Designing a minibinder for flagellar FliJ

The target is the flagellar protein FliJ: MAYQFRFQKLLELKENEKDQSLSEYQQSVSEFENVAEKLYENMSKKELLEQNKEKKLKSGMSVQEMRHYQQFVSNLDNTIYHYQKLVIMKRNQMNQKQEILTEKNIEVKKFEKMREKQFKMFALEDKAAEMKEMDDISIKQFMIQGH

The starting design is a 65-residue minibinder: MDLRAEMKRLLKRLIRAAPDSDDEAVIALIAAIAKARRSGGGGDDDSIKRVISFLERLLEELEKR

In silico complex, binder last:
């Protein structure tokens, strides 16, 4: 007799919930990576500007050049601050999605272990029933042949 | 060397190894990689590789805990 797990449909529901949580986690990772890249790009722009300023100071820099530089860096600092806050926000969102995914995976694992245990018990019961049937057949054959 | 790709790879490792790490550690990692990219005059690939190797060693120690 074929084994059927009594809670198979509930396991499938939990698997679907885990798959949805995985998709949401993967999306949150992508969003985090996007804002981290934006922060990196703006920080890299600032490092290049600082390097260029250091070179121009050695050869001489006018007051107007210095004011233009300072305004441009100030605008970059504002953008960097904005992306720093976004990176922190998206990281926290990603961590929350990961916690939910972990919980859903544990639920699936519980049902998978229950299915494995019940299958092992079913297999042992099926083998015991088969052994009893073979013993009954052998007794009948002995009684027929004995006479 | 693709510093954007390396940054993303190292960030994934940091978050996996220390999910409760300080928000400033995430910002500091991005800033360290951005600072390693000084392209005024052909770049210093050895300096960039040293920064990446240092960050990898720090991440390896975190992963052992």
């Amino acid at each position: 007799m074929a084994y059927q797990f009594r809670f198979q449909k509930l396991l499938e529901l939990k698997e679907n919930e885990k798959d949805q949580s995985l998709s949401e986690y993967q999306q949150s990772v992508s969003e985090f990576e996007n804002v981290a890249e934006k922060l990196y790009e703006n920080m890299s722009k600032k490092e290049l500007l600082e390097q260029n300023k250091e070179k121009k100071l050695k050869s001489g820099m006018s007051v107007q050049e210095m004011r233009h530089y300072q305004q441009f860096v100030s605008n970059l600092d504002n953008t960097i601050y904005h992306y720093q806050k976004l990176v922190i926000m998206k990281r926290n969102q990603m961590n929350q999605k990961q916690e939910i995914l972990t919980e859903k995976n544990i639920e699936v694992k519980k049902f998978e272990k229950m299915r494995e245990k019940q299958f092992k018990m079913f297999a042992l019961e099926d083998k015991a029933a088969e052994m009893k049937e073979m013993d009954d057949i052998s007794i009948k054959q002995f009684m027929i042949q004995g006479h | 060397m693709d510093l954007r790709a390396e940054m993303k790879r190292l960030l994934k490792r940091l978050i996996r190894a220390a999910p409760d790490s300080d928000d400033e550690a995430v910002i500091a990692l991005i800033a360290a990689i951005a600072k390693a990219r000084r392209s005024g005059g052909g770049g210093d690939d050895d300096s960039i590789k040293r920064v990446i190797s240092f960050l990898e060693r720090l991440l390896e120690e975190l992963e052992k805990r």

Every structure and binding outcome described here is a computational prediction, not a measurement.

What happens to affinity for the target when L11F is introduced into the binder? Predicted affinity rises. In the binder's first helix, Leu11 rests against the target's Phe32, whereas Phe11 lies across Ala36, Glu37 and Tyr40. The broad aromatic ring probably covers this surface better. Nearby, the binder's Lys12 gains a salt bridge to the target's Glu37, while its Arg4 loses those to Glu37 and Glu41. L11F is carried forward.

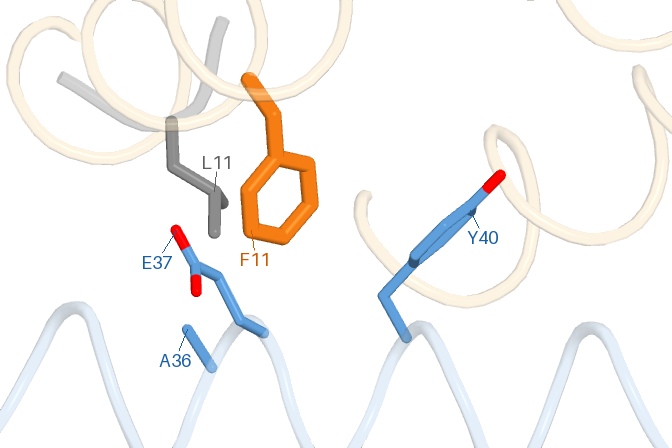
L11F beside the target's Ala36, Glu37 and Tyr40, with the old side chain gray, the new one orange and target residues blue. These views use one predicted model apiece and draw its polar contacts as dashes; the description keeps to bonds found in a majority of the models.

True or false: would A34F outperform the best design so far? False, it is predicted to bind far more weakly. Ala34, in the binder's second helix, nestles against the target's Tyr40, Met43 and Ser44. Phe34 keeps only Tyr40, which suggests that the space fits a methyl group but not a ring.

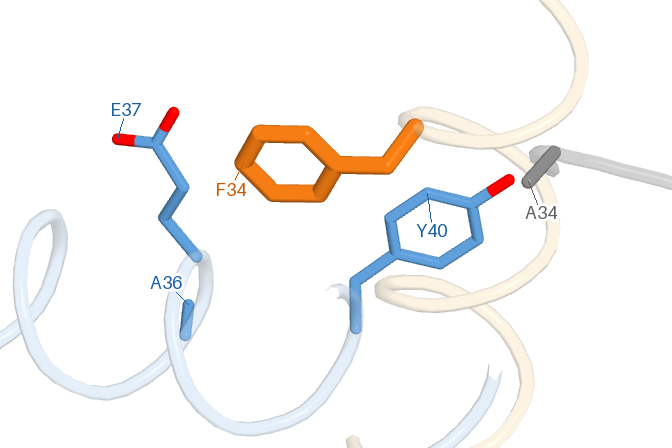
A34F, with the target's Ala36, Glu37 and Tyr40.

Could A34Q strengthen the binder's hold on the target? No, the prediction is for weaker binding. Of alanine's three partners on the target, glutamine retains only Met43. The binder also shifts, moving its Phe11 off the target's Ala36 and Glu37 and onto Leu39 and Met43. Even a flexible side chain seems too long for this spot.

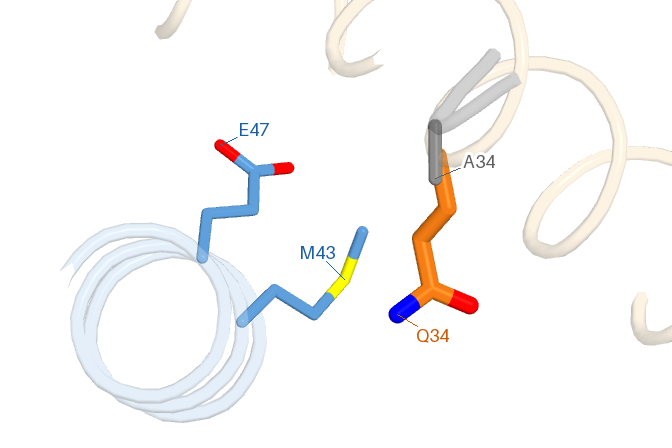
A34Q, with the target's Met43 and Glu47.

Is binding lost with A34G? Yes, modelled binding declines sharply, and the binder has no reliable placement on the target. Glycine removes the methyl group that meets the target's Tyr40, Met43 and Ser44, and it also tends to destabilize helices. Either effect could explain why going smaller than alanine is so costly.

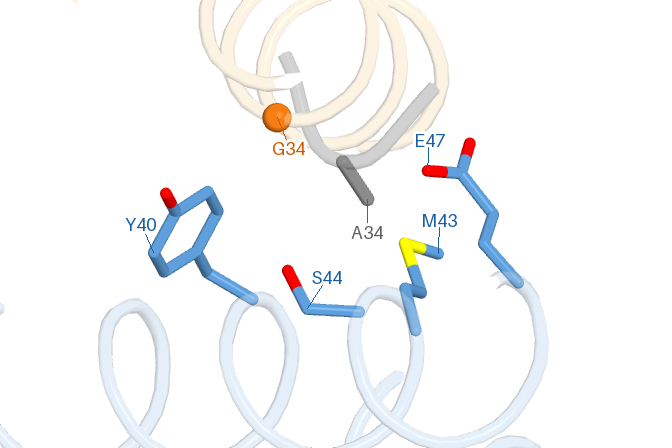
A34G, with the target's Tyr40, Met43, Ser44 and Glu47.

Is I27V an improvement or a regression over the best design so far? Neither, its predicted binding is on par. Ile27, in the binder's second helix, touches the target's Gln84 and Val87. The shorter valine keeps Gln84 and trades Val87 for Leu39 and Ile88, so one set of hydrophobic contacts apparently substitutes for another. Ile27 stays.

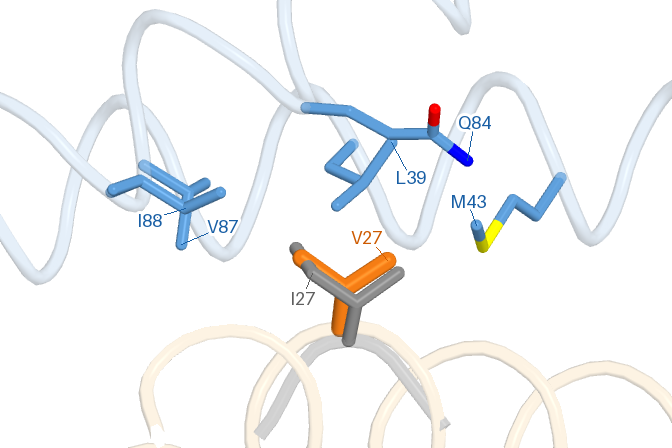
I27V, with the target's Leu39, Met43, Gln84, Val87 and Ile88.

Would you rate R38L as positive, negative or null for affinity? Strongly negative, according to the prediction. Arg38, in the loop after the binder's second helix, forms salt bridges with the target's Glu47 and Glu54, and both packs against Gln51 and makes a backbone hydrogen bond with it. With leucine, no convincing bound arrangement emerges. An uncharged side chain cannot pair with those glutamates, which probably deprives the binder of an anchor.

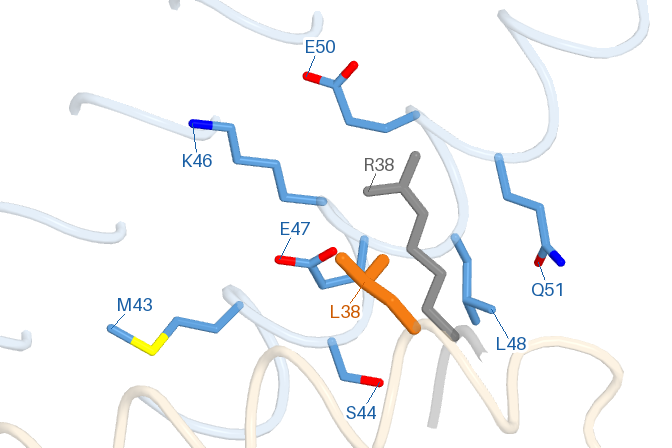
R38L overlaid on the earlier pose, with the target's Met43, Ser44, Lys46, Glu47, Leu48, Glu50 and Gln51.

How does affinity respond when R38K is introduced? Computed affinity falls, though less than with leucine. Lysine still lies against the target's Glu47 and Gln51 and keeps the Glu47 salt bridge, but the bridge to Glu54 and the hydrogen bond to Gln51 disappear. Positive charge seems to do part of the job, with arginine's longer reach and broad guanidinium group doing the rest.

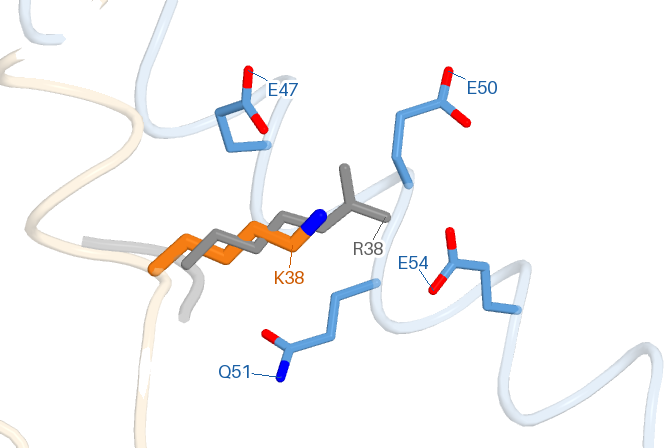
R38K, with the target's Glu47, Glu50, Gln51 and Glu54.

True or false: would R37Q beat the best design so far? False, the two are predicted to roughly tie. Arg37, at the end of the binder's second helix, only grazes the target's Tyr40, Ser44 and Leu48. Glutamine hydrogen-bonds to Tyr40 and Ser44, perhaps doing little more than replacing bonds those groups would make with water. The mutation is not kept.

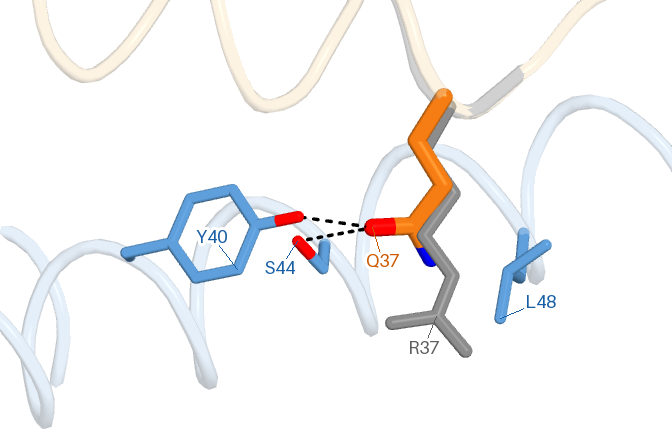
R37Q, with the target's Tyr40, Ser44 and Leu48.

Could V26Y boost binding? No, predicted binding stays about level. Val26, in the binder's second helix, leans on the target's Arg91, and tyrosine keeps that contact while also reaching Phe32. There seems to be room for a ring, but the contacts do not explain why the extra packing brings no gain. Val26 remains.

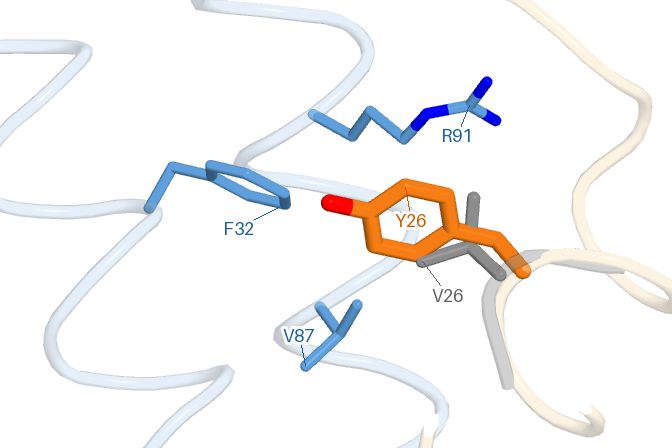
V26Y, with the target's Phe32, Val87 and Arg91.

Does D23L cost the binder affinity? Yes, predicted binding declines. Asp23, near the start of the binder's second helix, sits against the target's Ile88 and forms a salt bridge with Arg91. Leucine touches both but cannot pair with the charge. The binder shifts, and its Phe11 loses the target's Ala36 and Glu37, suggesting that the salt bridge helps keep the whole interface in register.

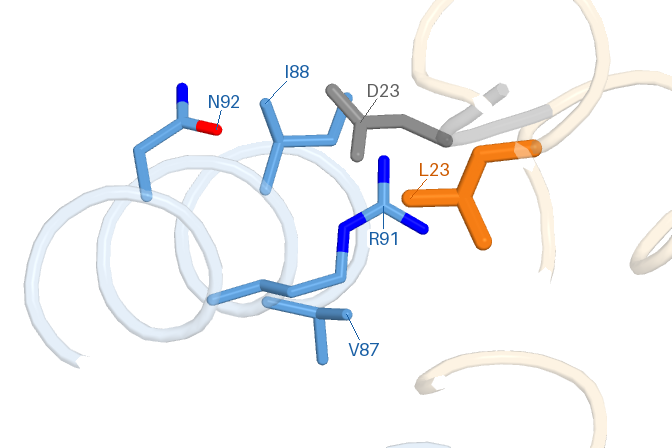
D23L, with the target's Val87, Ile88, Arg91 and Asn92.

Is I30R a step up or a step down from the best design so far? A large step down in predicted binding. Ile30, midway along the binder's second helix, packs against the target's Ala36, Leu39 and Tyr40. Arginine finds no stable contact, and the binder adopts a different pose, probably because burying a charge against this hydrophobic patch is too costly.

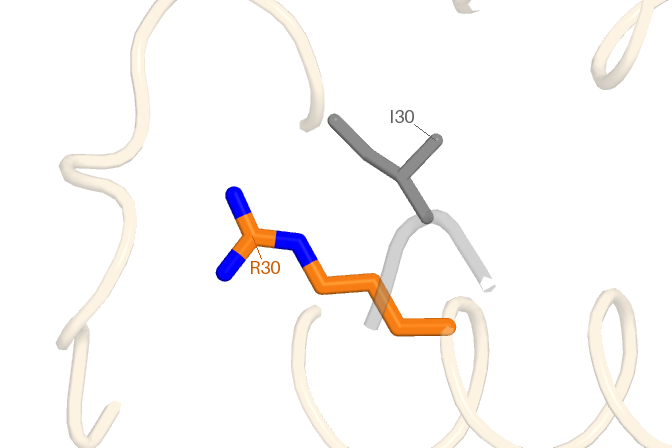
I30R, with no target residue close enough to be drawn.

Would you call F11I positive, negative or null for affinity? Heavily negative in the prediction. The binder's Phe11 spans the target's Ala36, Glu37 and Tyr40, but with isoleucine the complex has no dependable pose. Since leucine also trails phenylalanine, being hydrophobic appears insufficient here. Isoleucine lacks the flat ring, and its branch close to the backbone may fit especially poorly.

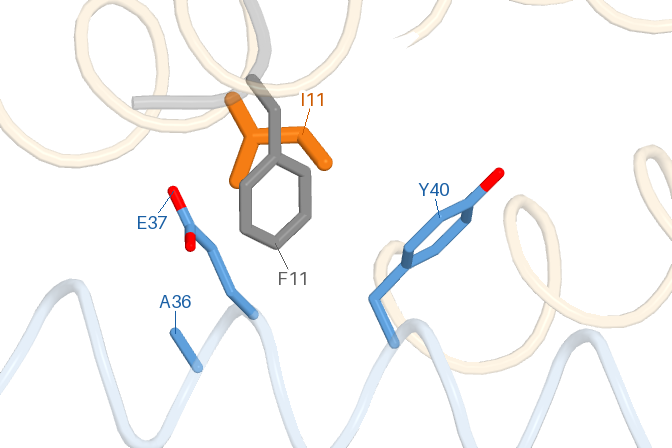
F11I overlaid on the earlier pose, with the target's Ala36, Glu37 and Tyr40.

What happens to affinity with P19M? It is predicted to rise. Pro19, in the loop between the binder's first two helices, offers a backbone hydrogen bond to the target's Arg91. Methionine preserves that bond and adds packing against Phe32 and Met94, so its flexible side chain probably extends the hydrophobic interface. The binder's Ile15 also gains contact with the target's Ala36, while its Lys12 loses the bridge to Glu37. P19M joins L11F in the best design so far.

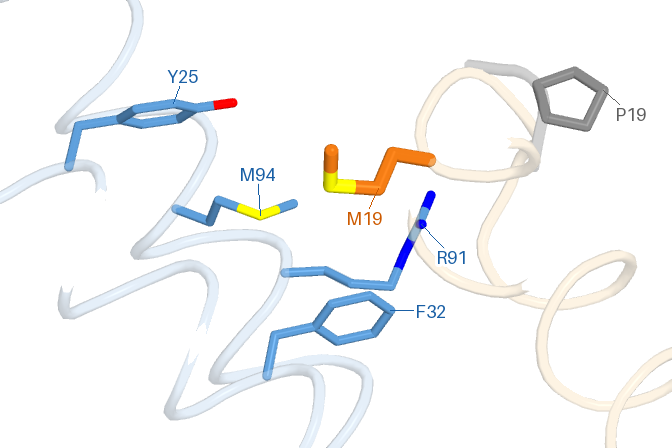
P19M, with the target's Tyr25, Phe32, Arg91 and Met94.

True or false: would I27F outperform this updated design? False, the prediction is close to a tie. The binder's Ile27 now touches the target's Gln84 and Ile88, and phenylalanine adds Leu39 and Val87, while the binder's Val26 loses contact with the target's Arg91. With valine also neutral, this position seems to accept hydrophobic side chains of quite different sizes. Ile27 is retained.

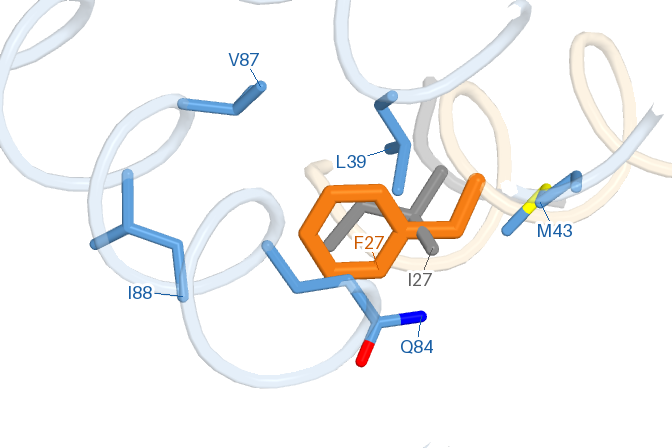
I27F, with the target's Leu39, Met43, Gln84, Val87 and Ile88.

Could R38D tighten binding? No, it is predicted to weaken binding greatly. In the best design so far, Arg38 forms salt bridges with the target's Glu47, Glu50 and Glu54. Aspartate makes no lasting contact and is probably repelled by that acidic cluster. The binder's Lys35 also lets go of the target's Glu47, and its Met19 of Phe32.

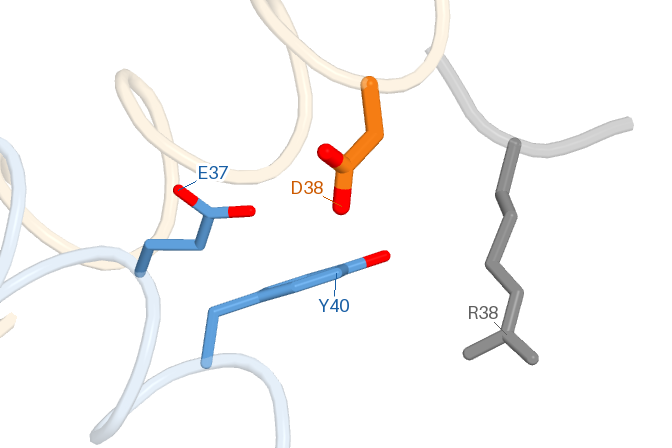
R38D, with the target's Glu37 and Tyr40.

Is binding lost with A34F once Met19 is in place? Yes, predicted binding again drops steeply. The binder shifts so that Phe34 leaves alanine's site at the target's Tyr40, Met43 and Ser44 and lies on Ala36, Glu37 and Tyr40. The binder's Phe11 loses exactly those three contacts. The new ring seems unable to fit its own site and takes over another.

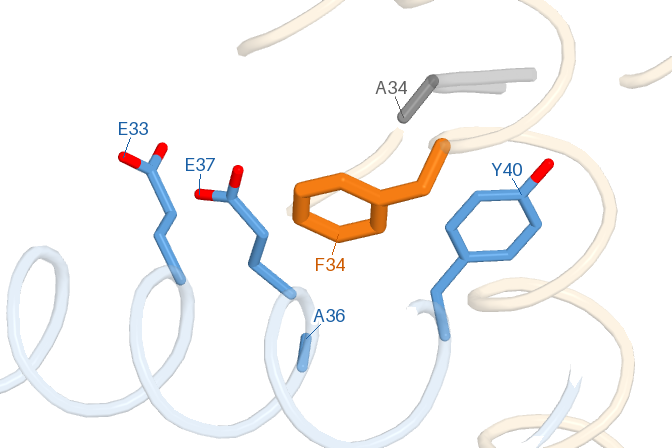
A34F in the Met19 design, with the target's Glu33, Ala36, Glu37 and Tyr40.

The best design overall carries L11F/P19M. It is predicted to bind far better than the starting design, with a confidently modelled interface.

Its sequence is: MDLRAEMKRLFKRLIRAAMDSDDEAVIALIAAIAKARRSGGGGDDDSIKRVISFLERLLEELEKR

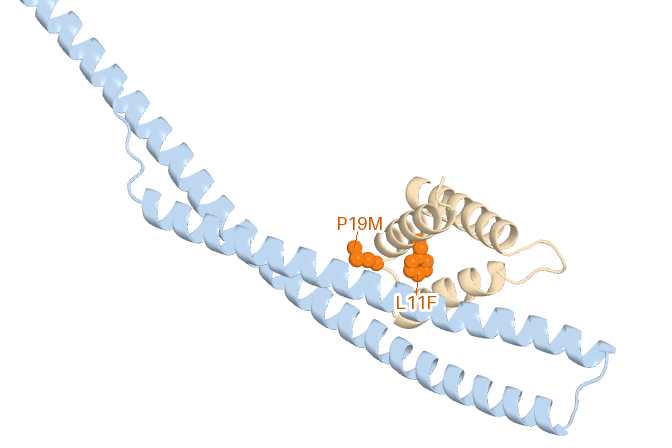
The final complex, with the target pale blue, the binder pale orange and the side chains that differ from the start as orange spheres.

So what does FliJ want from a binder? The predictions favor a hydrophobic center over the target's Phe32, Ala36, Leu39, Tyr40 and Met43. On the binder, that means an aromatic ring at position 11, a nonpolar side chain such as isoleucine at 30 and alanine at 34, with methionine at 19 extending the packing to the target's Met94.

They also favor a matched charge at each end: the binder's Asp23 against the target's Arg91, and its Arg38 against the target's Glu47, Glu50 and Glu54. Binder positions 26, 27 and 37 are more forgiving, with none of the mutations tried there clearly changing predicted binding.

The binder changes that the predictions disfavor are a smaller aliphatic residue at 11, losing the acid at 23, a positive charge at 30, either added bulk or glycine at 34, and replacing Arg38, especially with a neutral or acidic side chain.